Interviewer: The target is a dodecin domain-containing protein from the Terrabacteria group: MPARRRPSAPGAVVRLLDAAGSSPEGWEAAVIDAVRSSRKDVRAPIGVEISRQWADLDAGRVAMYRVAVRIAYRQELKAPSRRSS

The starting nanobody, numbered sequentially along its chain, is: QVQLVESGGGLVQAGGSLRLSCAASGSVTRVYGMGWYRQAPGKQRELVAAITNSGSTYYADSVKGRFTISRDNAKNTVYLQMNSLKPGDTAVYYCNLATFRGGEFLDYWGQGTQVTVSS

Designer: All structures and binding outcomes here are computer predictions, not measurements.

Interviewer: I can only afford variants that improve binding. Does lysine in place of the binder's Ser56, with leucine in place of Phe100, qualify?

Designer: It qualifies; predicted binding rises, and both mutations carry forward. In CDR2, Lys56 keeps the contact with the target's Pro24 and adds a salt bridge to Glu25. In CDR3, Leu100 lies along the target's Asp18 to Ala20, whereas phenylalanine met Arg52 and Ala68. Either change could be responsible.

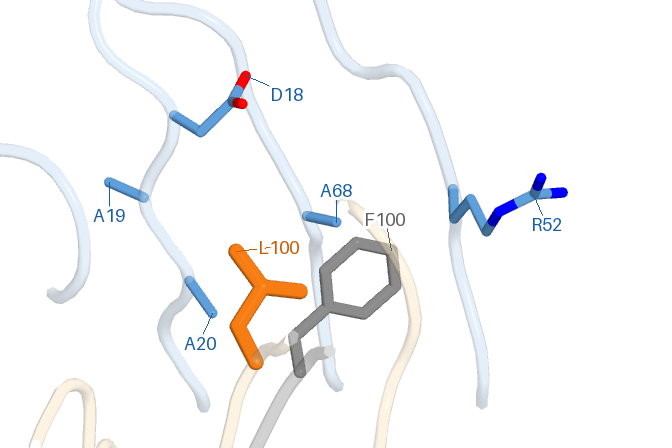
Leucine in place of Phe100 near the target's Asp18 to Ala20, Arg52 and Ala68, with the old side chain gray, the new orange and the target blue. Each close-up shows one of several predicted models, with close polar atoms joined by dashes; the text follows the consensus of the predictions, so the two can differ.

Interviewer: Is it correct that serine in place of Asn53, asparagine in place of Lys56, tryptophan in place of Tyr58 and asparagine in place of Phe105 outperform the best design so far?

Designer: Incorrect; predicted binding is far worse. The binder loses hydrogen bonds to the target's Ser37 and Asp58, and the bridge to Glu25. Phe105 was nestled among the target's Arg52, Trp54 and Arg66 to Ala68, a patch that small, polar asparagine only grazes.

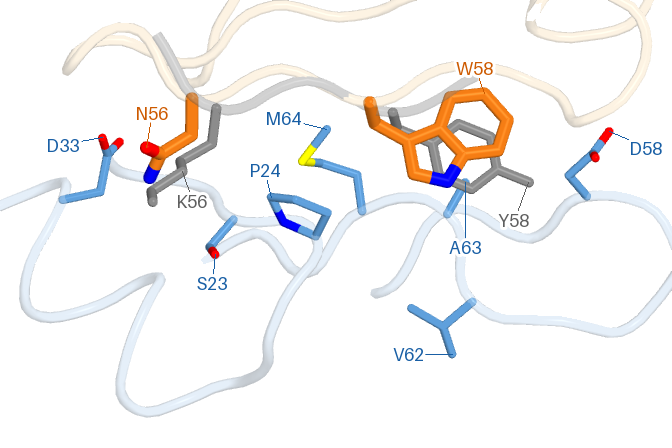
Tryptophan in place of Tyr58 and asparagine in place of Lys56, near the target's Ser23, Pro24, Asp58 and Ala63.

Interviewer: True or false: aspartate in place of Tyr32, with isoleucine in place of Thr52, costs binding.

Designer: True; the predicted loss is large, and no reliable binding arrangement emerges. Tyr32, in CDR1, covered the target's Ala20 to Ser22 and hydrogen-bonded to Arg66, while Thr52 touched Ser22 and Met64. Burying a charge there may be costly, though isoleucine could share the blame.

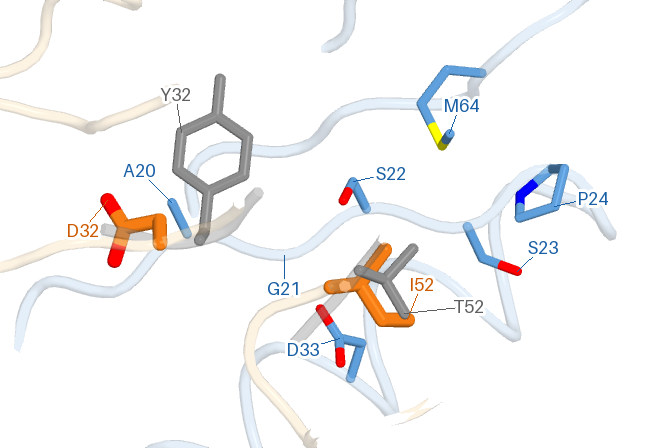
Aspartate in place of Tyr32 and isoleucine in place of Thr52, near the target's Ala20 to Ser22 and Met64.

Interviewer: Evaluate methionine in place of both Ala50 and Leu100: better, worse or equivalent?

Designer: Equivalent in the prediction, so neither is kept. Met50 touches the target's Met64 as alanine did. Met100 retains leucine's contacts and reaches Ala68, suggesting that either greasy chain suits this spot.

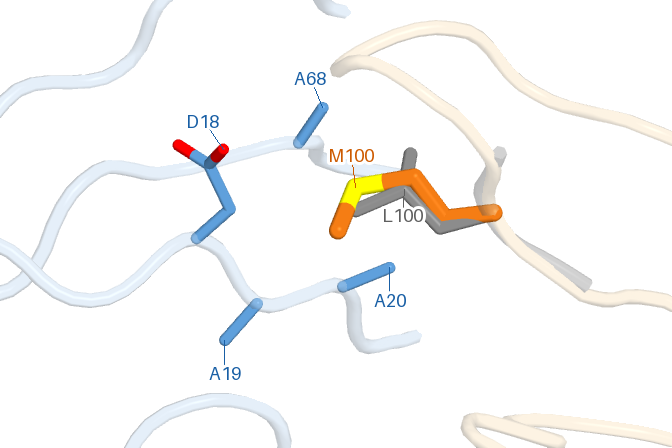
Methionine in place of Leu100, beside the target's Asp18 to Ala20 and Ala68.

Interviewer: Where does glutamine in place of Leu100, with serine in place of Phe105, land relative to the best design so far?

Designer: Far below it in predicted binding. Gln100 leaves the target's Asp18 to Ala20, Ser105 holds on to Trp54 alone, and the binder shifts. Polar side chains probably cannot replace the lost hydrophobic packing.

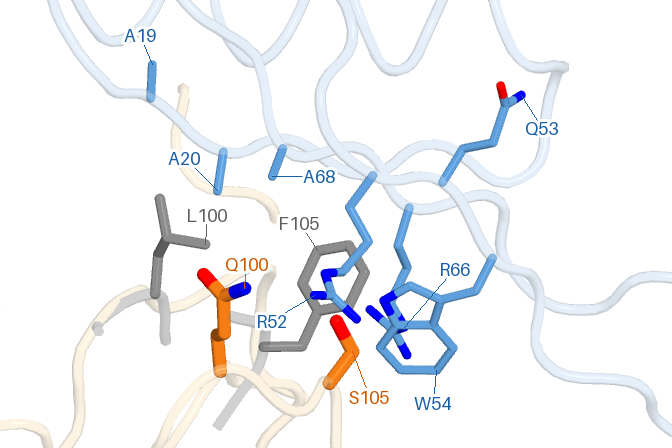
Serine in place of Phe105 and glutamine in place of Leu100, near the target's Ala20, Arg52, Trp54 and Arg66.

Interviewer: What would you anticipate from proline in place of Ala98 and leucine in place of Phe105?

Designer: A steep predicted decline. Pro98 moves against the target's Arg66, but Tyr32 loses its hydrogen bond there, and Leu105 keeps only Trp54. Position 105 may need a broad ring, although proline could also distort the loop.

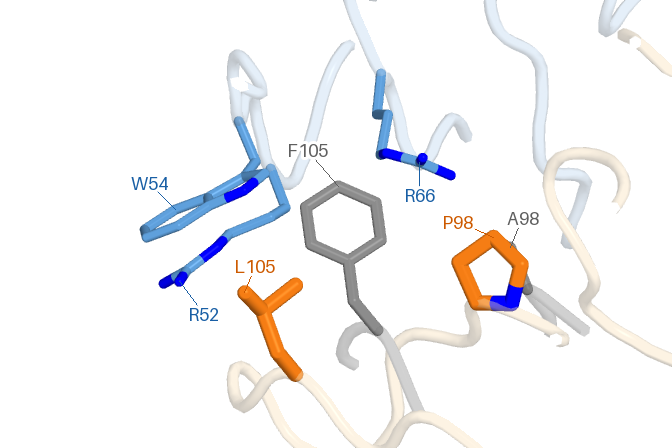
Leucine in place of Phe105 and proline in place of Ala98, near the target's Arg52, Trp54 and Arg66, with the old binder laid onto the new pose.

Interviewer: Is glutamate in place of Leu100, with asparagine in place of Glu104, worth my budget?

Designer: No; predicted binding falls sharply. The salt bridge to the target's Arg52 passes from binder position 104 to 100, but the packing along Asp18 to Ala20 disappears and the binder shifts. The relocated charge apparently cannot compensate.

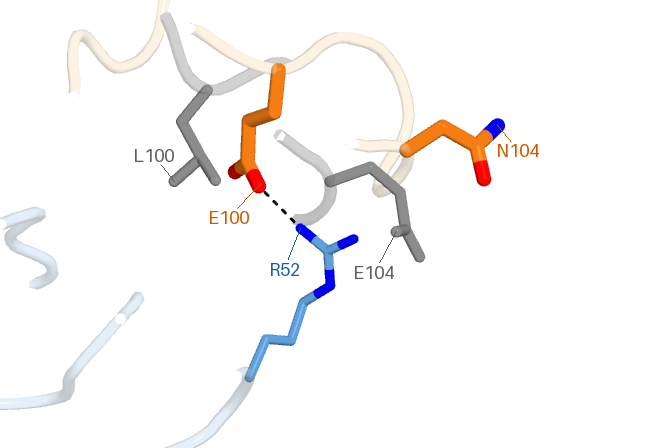
Glutamate in place of Leu100 and asparagine in place of Glu104, near the target's Arg52, with the old binder laid onto the new pose.

Interviewer: Am I correct that valine in place of both Tyr32 and Thr52, alanine in place of Asn53 and asparagine in place of Asp107 beat the best design so far?

Designer: Correct; predicted binding improves, and all four carry forward. Val32 covers less than tyrosine but bonds through its backbone to the target's Ser22. Val52 trades the target's Met64 for Asp33, and Ala53 swaps a Ser37 hydrogen bond for a backbone bond to Asp33. Asn107 exchanges a salt bridge with the target's Arg66 for a hydrogen bond to Asp56. Smaller residues may let the backbone settle closer, but no mutation is isolated.

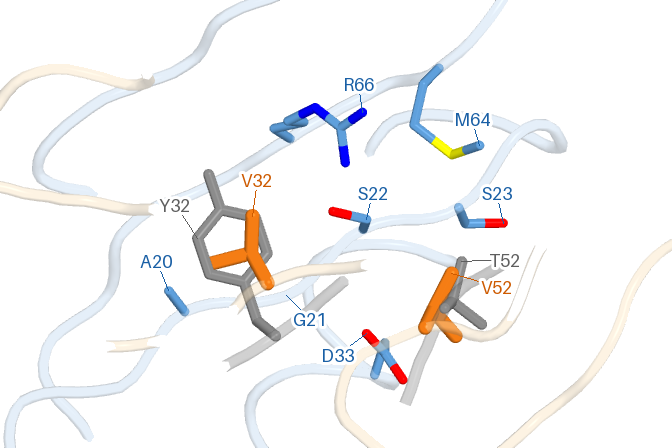
Valine in place of both Tyr32 and Thr52, near the target's Ala20, Ser22, Asp33, Met64 and Arg66.

Interviewer: True or false: binding suffers with tyrosine in place of Val32, valine in place of Ser54, glutamate in place of Tyr58 and tryptophan in place of Phe105.

Designer: True; predicted binding drops heavily, with no trustworthy placement. Valine lacks the hydroxyl that Ser54 offered the target's Asp33. Tyr58 bonded to the target's Ser23 and rested on Pro24 and Glu25, where glutamate might be repelled.

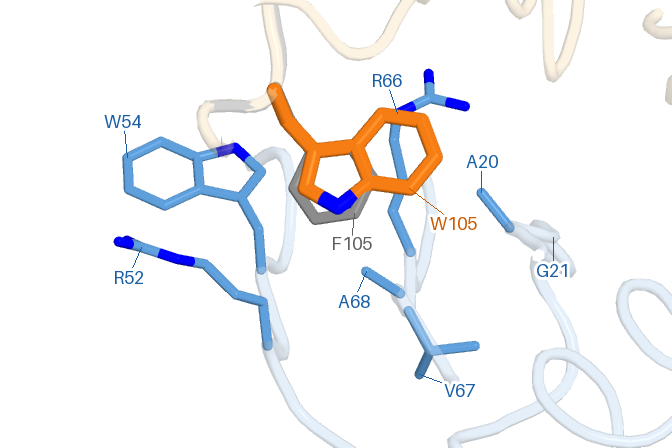
Tryptophan in place of Phe105, near the target's Trp54 and Arg66 to Ala68, with the variant laid onto the earlier design's pose.

Interviewer: Serine in place of Gly33 and leucine in place of Gly103: better, worse or equivalent?

Designer: Better in the prediction, and both are kept. The binder's Ser33 hydrogen-bonds to the target's Arg66, which glycine only brushed. Leu103 lies against the target's Arg52, replacing a backbone hydrogen bond. The framework's Arg45 also gains a salt bridge to the target's Asp58.

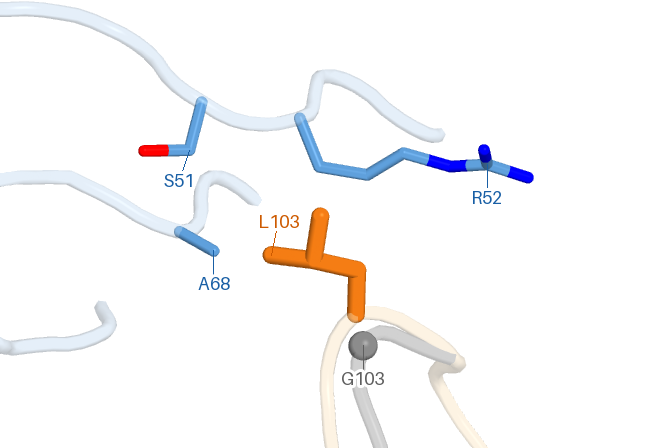
Leucine in place of Gly103, near the target's Ser51, Arg52 and Ala68.

Interviewer: Where do proline in place of Tyr58 and leucine in place of Ala98 land?

Designer: Far below the best design so far, by prediction. Pro58 retains the target's Pro24 but loses Ser23 and Glu25. Leu98 presses on the target's Arg66, and Val32 loses its hold on Arg66 and Ser22, perhaps through crowding.

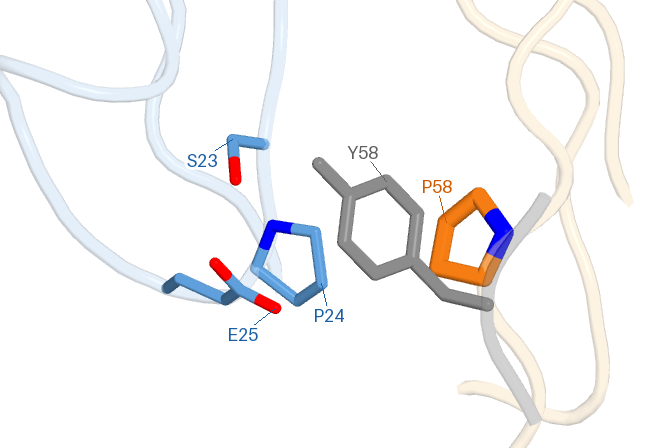
Proline in place of Tyr58, beside the target's Ser23, Pro24 and Glu25.

Interviewer: What do you expect from tyrosine in place of Ser54 and phenylalanine in place of Tyr58?

Designer: A predicted decline. Tyr54 gains a hydrogen bond to the target's Arg36 but loses serine's side-chain bond to Asp33. Phe58 preserves the ring packing but cannot bond to the target's Ser23. Either original hydroxyl may matter.

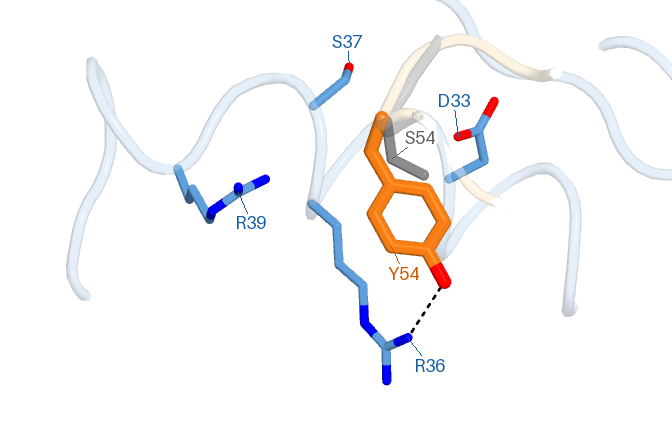
Tyrosine in place of Ser54, near the target's Asp33, Arg36, Ser37 and Arg39.

Interviewer: On my budget, does leucine in place of Thr99, with glycine in place of Leu103, qualify?

Designer: It doesn't; predicted binding is flat. Neither residue at position 99 makes lasting target contact, and Gly103 swaps packing for its former backbone bond to the target's Arg52. This hints that Ser33 mattered more than Leu103 in the earlier gain.

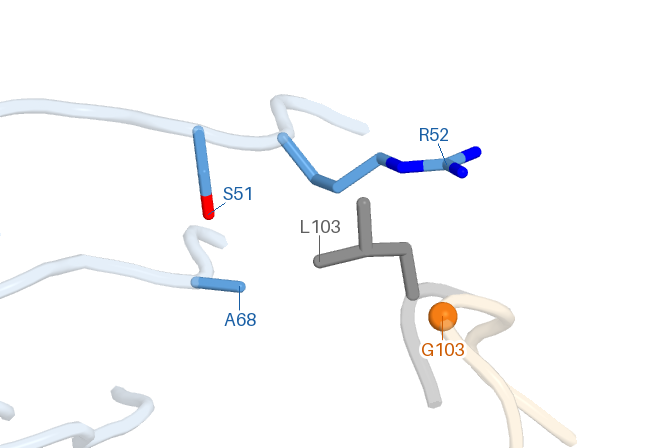
Glycine in place of Leu103, near the target's Ser51, Arg52 and Ala68.

Interviewer: Is it correct that histidine in place of Val32 and tryptophan in place of Phe105 outperform the best design so far?

Designer: Incorrect; they are predicted to be on par, and aren't kept. His32 trades the target's Ser22 and Arg66 for Ala20. Trp105 keeps Trp54, Arg66 and Val67, exchanging Ala68 for Ala20, so another aromatic seems acceptable.

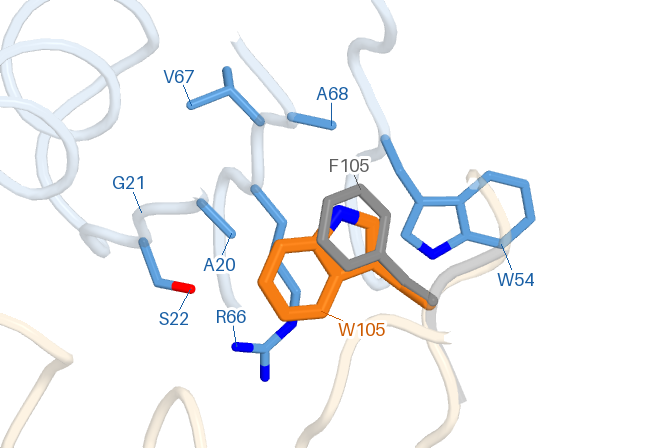
Tryptophan in place of Phe105, among the target's Ala20, Trp54 and Arg66 to Ala68.

Interviewer: True or false: histidine in place of Val32, with glutamate in place of Ala98, costs binding.

Designer: True; predicted binding falls. Both new residues bond to the target's Ser22 and Arg66, but the binder's Ser33 loses its Arg66 bond, and Glu98 sits near the target's like-charged Asp56. Since histidine was tolerated before, glutamate is the likelier cause.

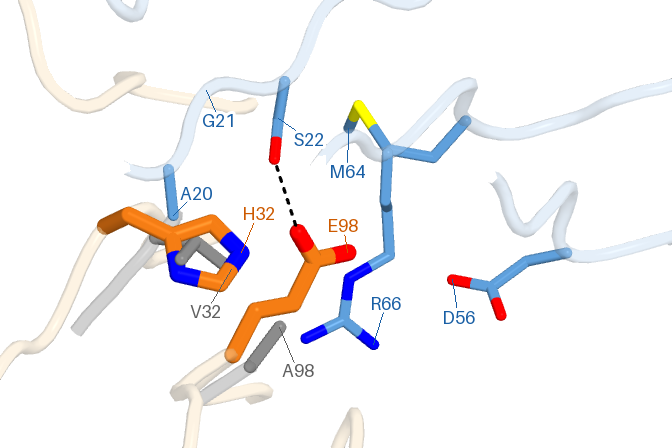
Histidine in place of Val32 and glutamate in place of Ala98, near the target's Ala20, Ser22, Asp56 and Arg66.

Interviewer: Evaluate aspartate in place of both Val32 and Ser54, glutamate in place of Tyr58 and methionine in place of Leu100.

Designer: A far worse binder by prediction, with no dependable pose. Position 54 faced the target's Asp33 and position 58 its Glu25, so repulsion is plausible. Val32's packing on the target's Arg66 is also given up, whereas Met100 was tolerated earlier.

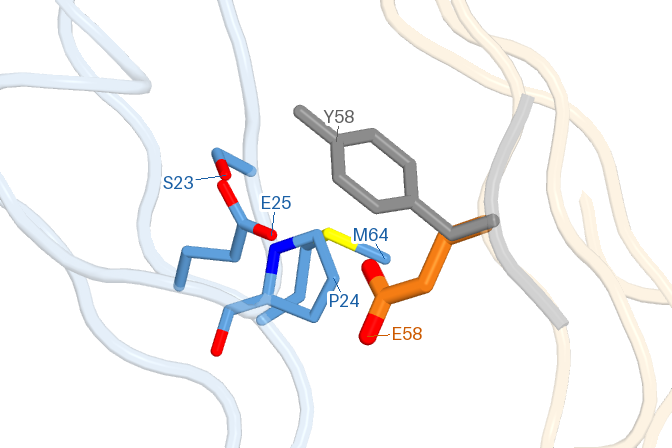
Glutamate in place of Tyr58, near the target's Ser23 to Glu25 and Met64, with the variant laid onto the earlier design's pose.

Interviewer: Which design is best overall?

Designer: The variant that introduced Ser33 and Leu103, predicted to bind far better than the start: QVQLVESGGGLVQAGGSLRLSCAASGSVTRVVSMGWYRQAPGKQRELVAAIVASGKTYYADSVKGRFTISRDNAKNTVYLQMNSLKPGDTAVYYCNLATLRGLEFLNYWGQGTQVTVSS

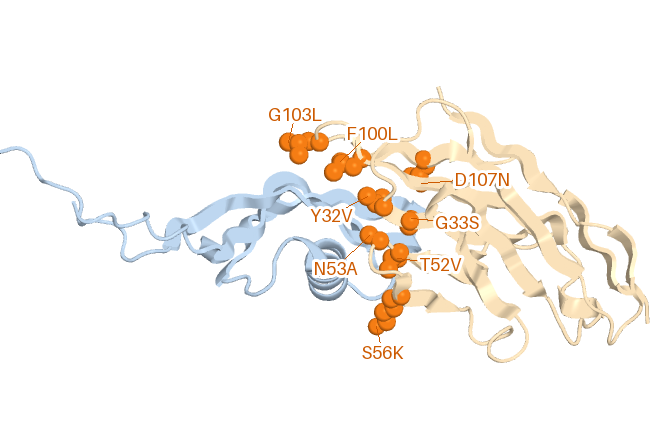
The final complex, with the target pale blue, the binder pale orange and side chains that differ from the start as orange spheres.

Interviewer: What does this target want from a binder?

Designer: The predictions favor an aromatic at binder position 105 against the target's Trp54 and Arg66, with leucine or methionine at 100. They favor compact residues at 52 to 54, especially Ser54, facing the target's Asp33, and Tyr58 along its Ser23 to Glu25. Around the target's Ser22 and Arg66, they favor an uncharged residue at 32, serine at 33 and alanine at 98. They disfavor small polar residues at 105 and acids at 32, 54, 58, 98 or 100, though every such lesson comes from mutations made in combination.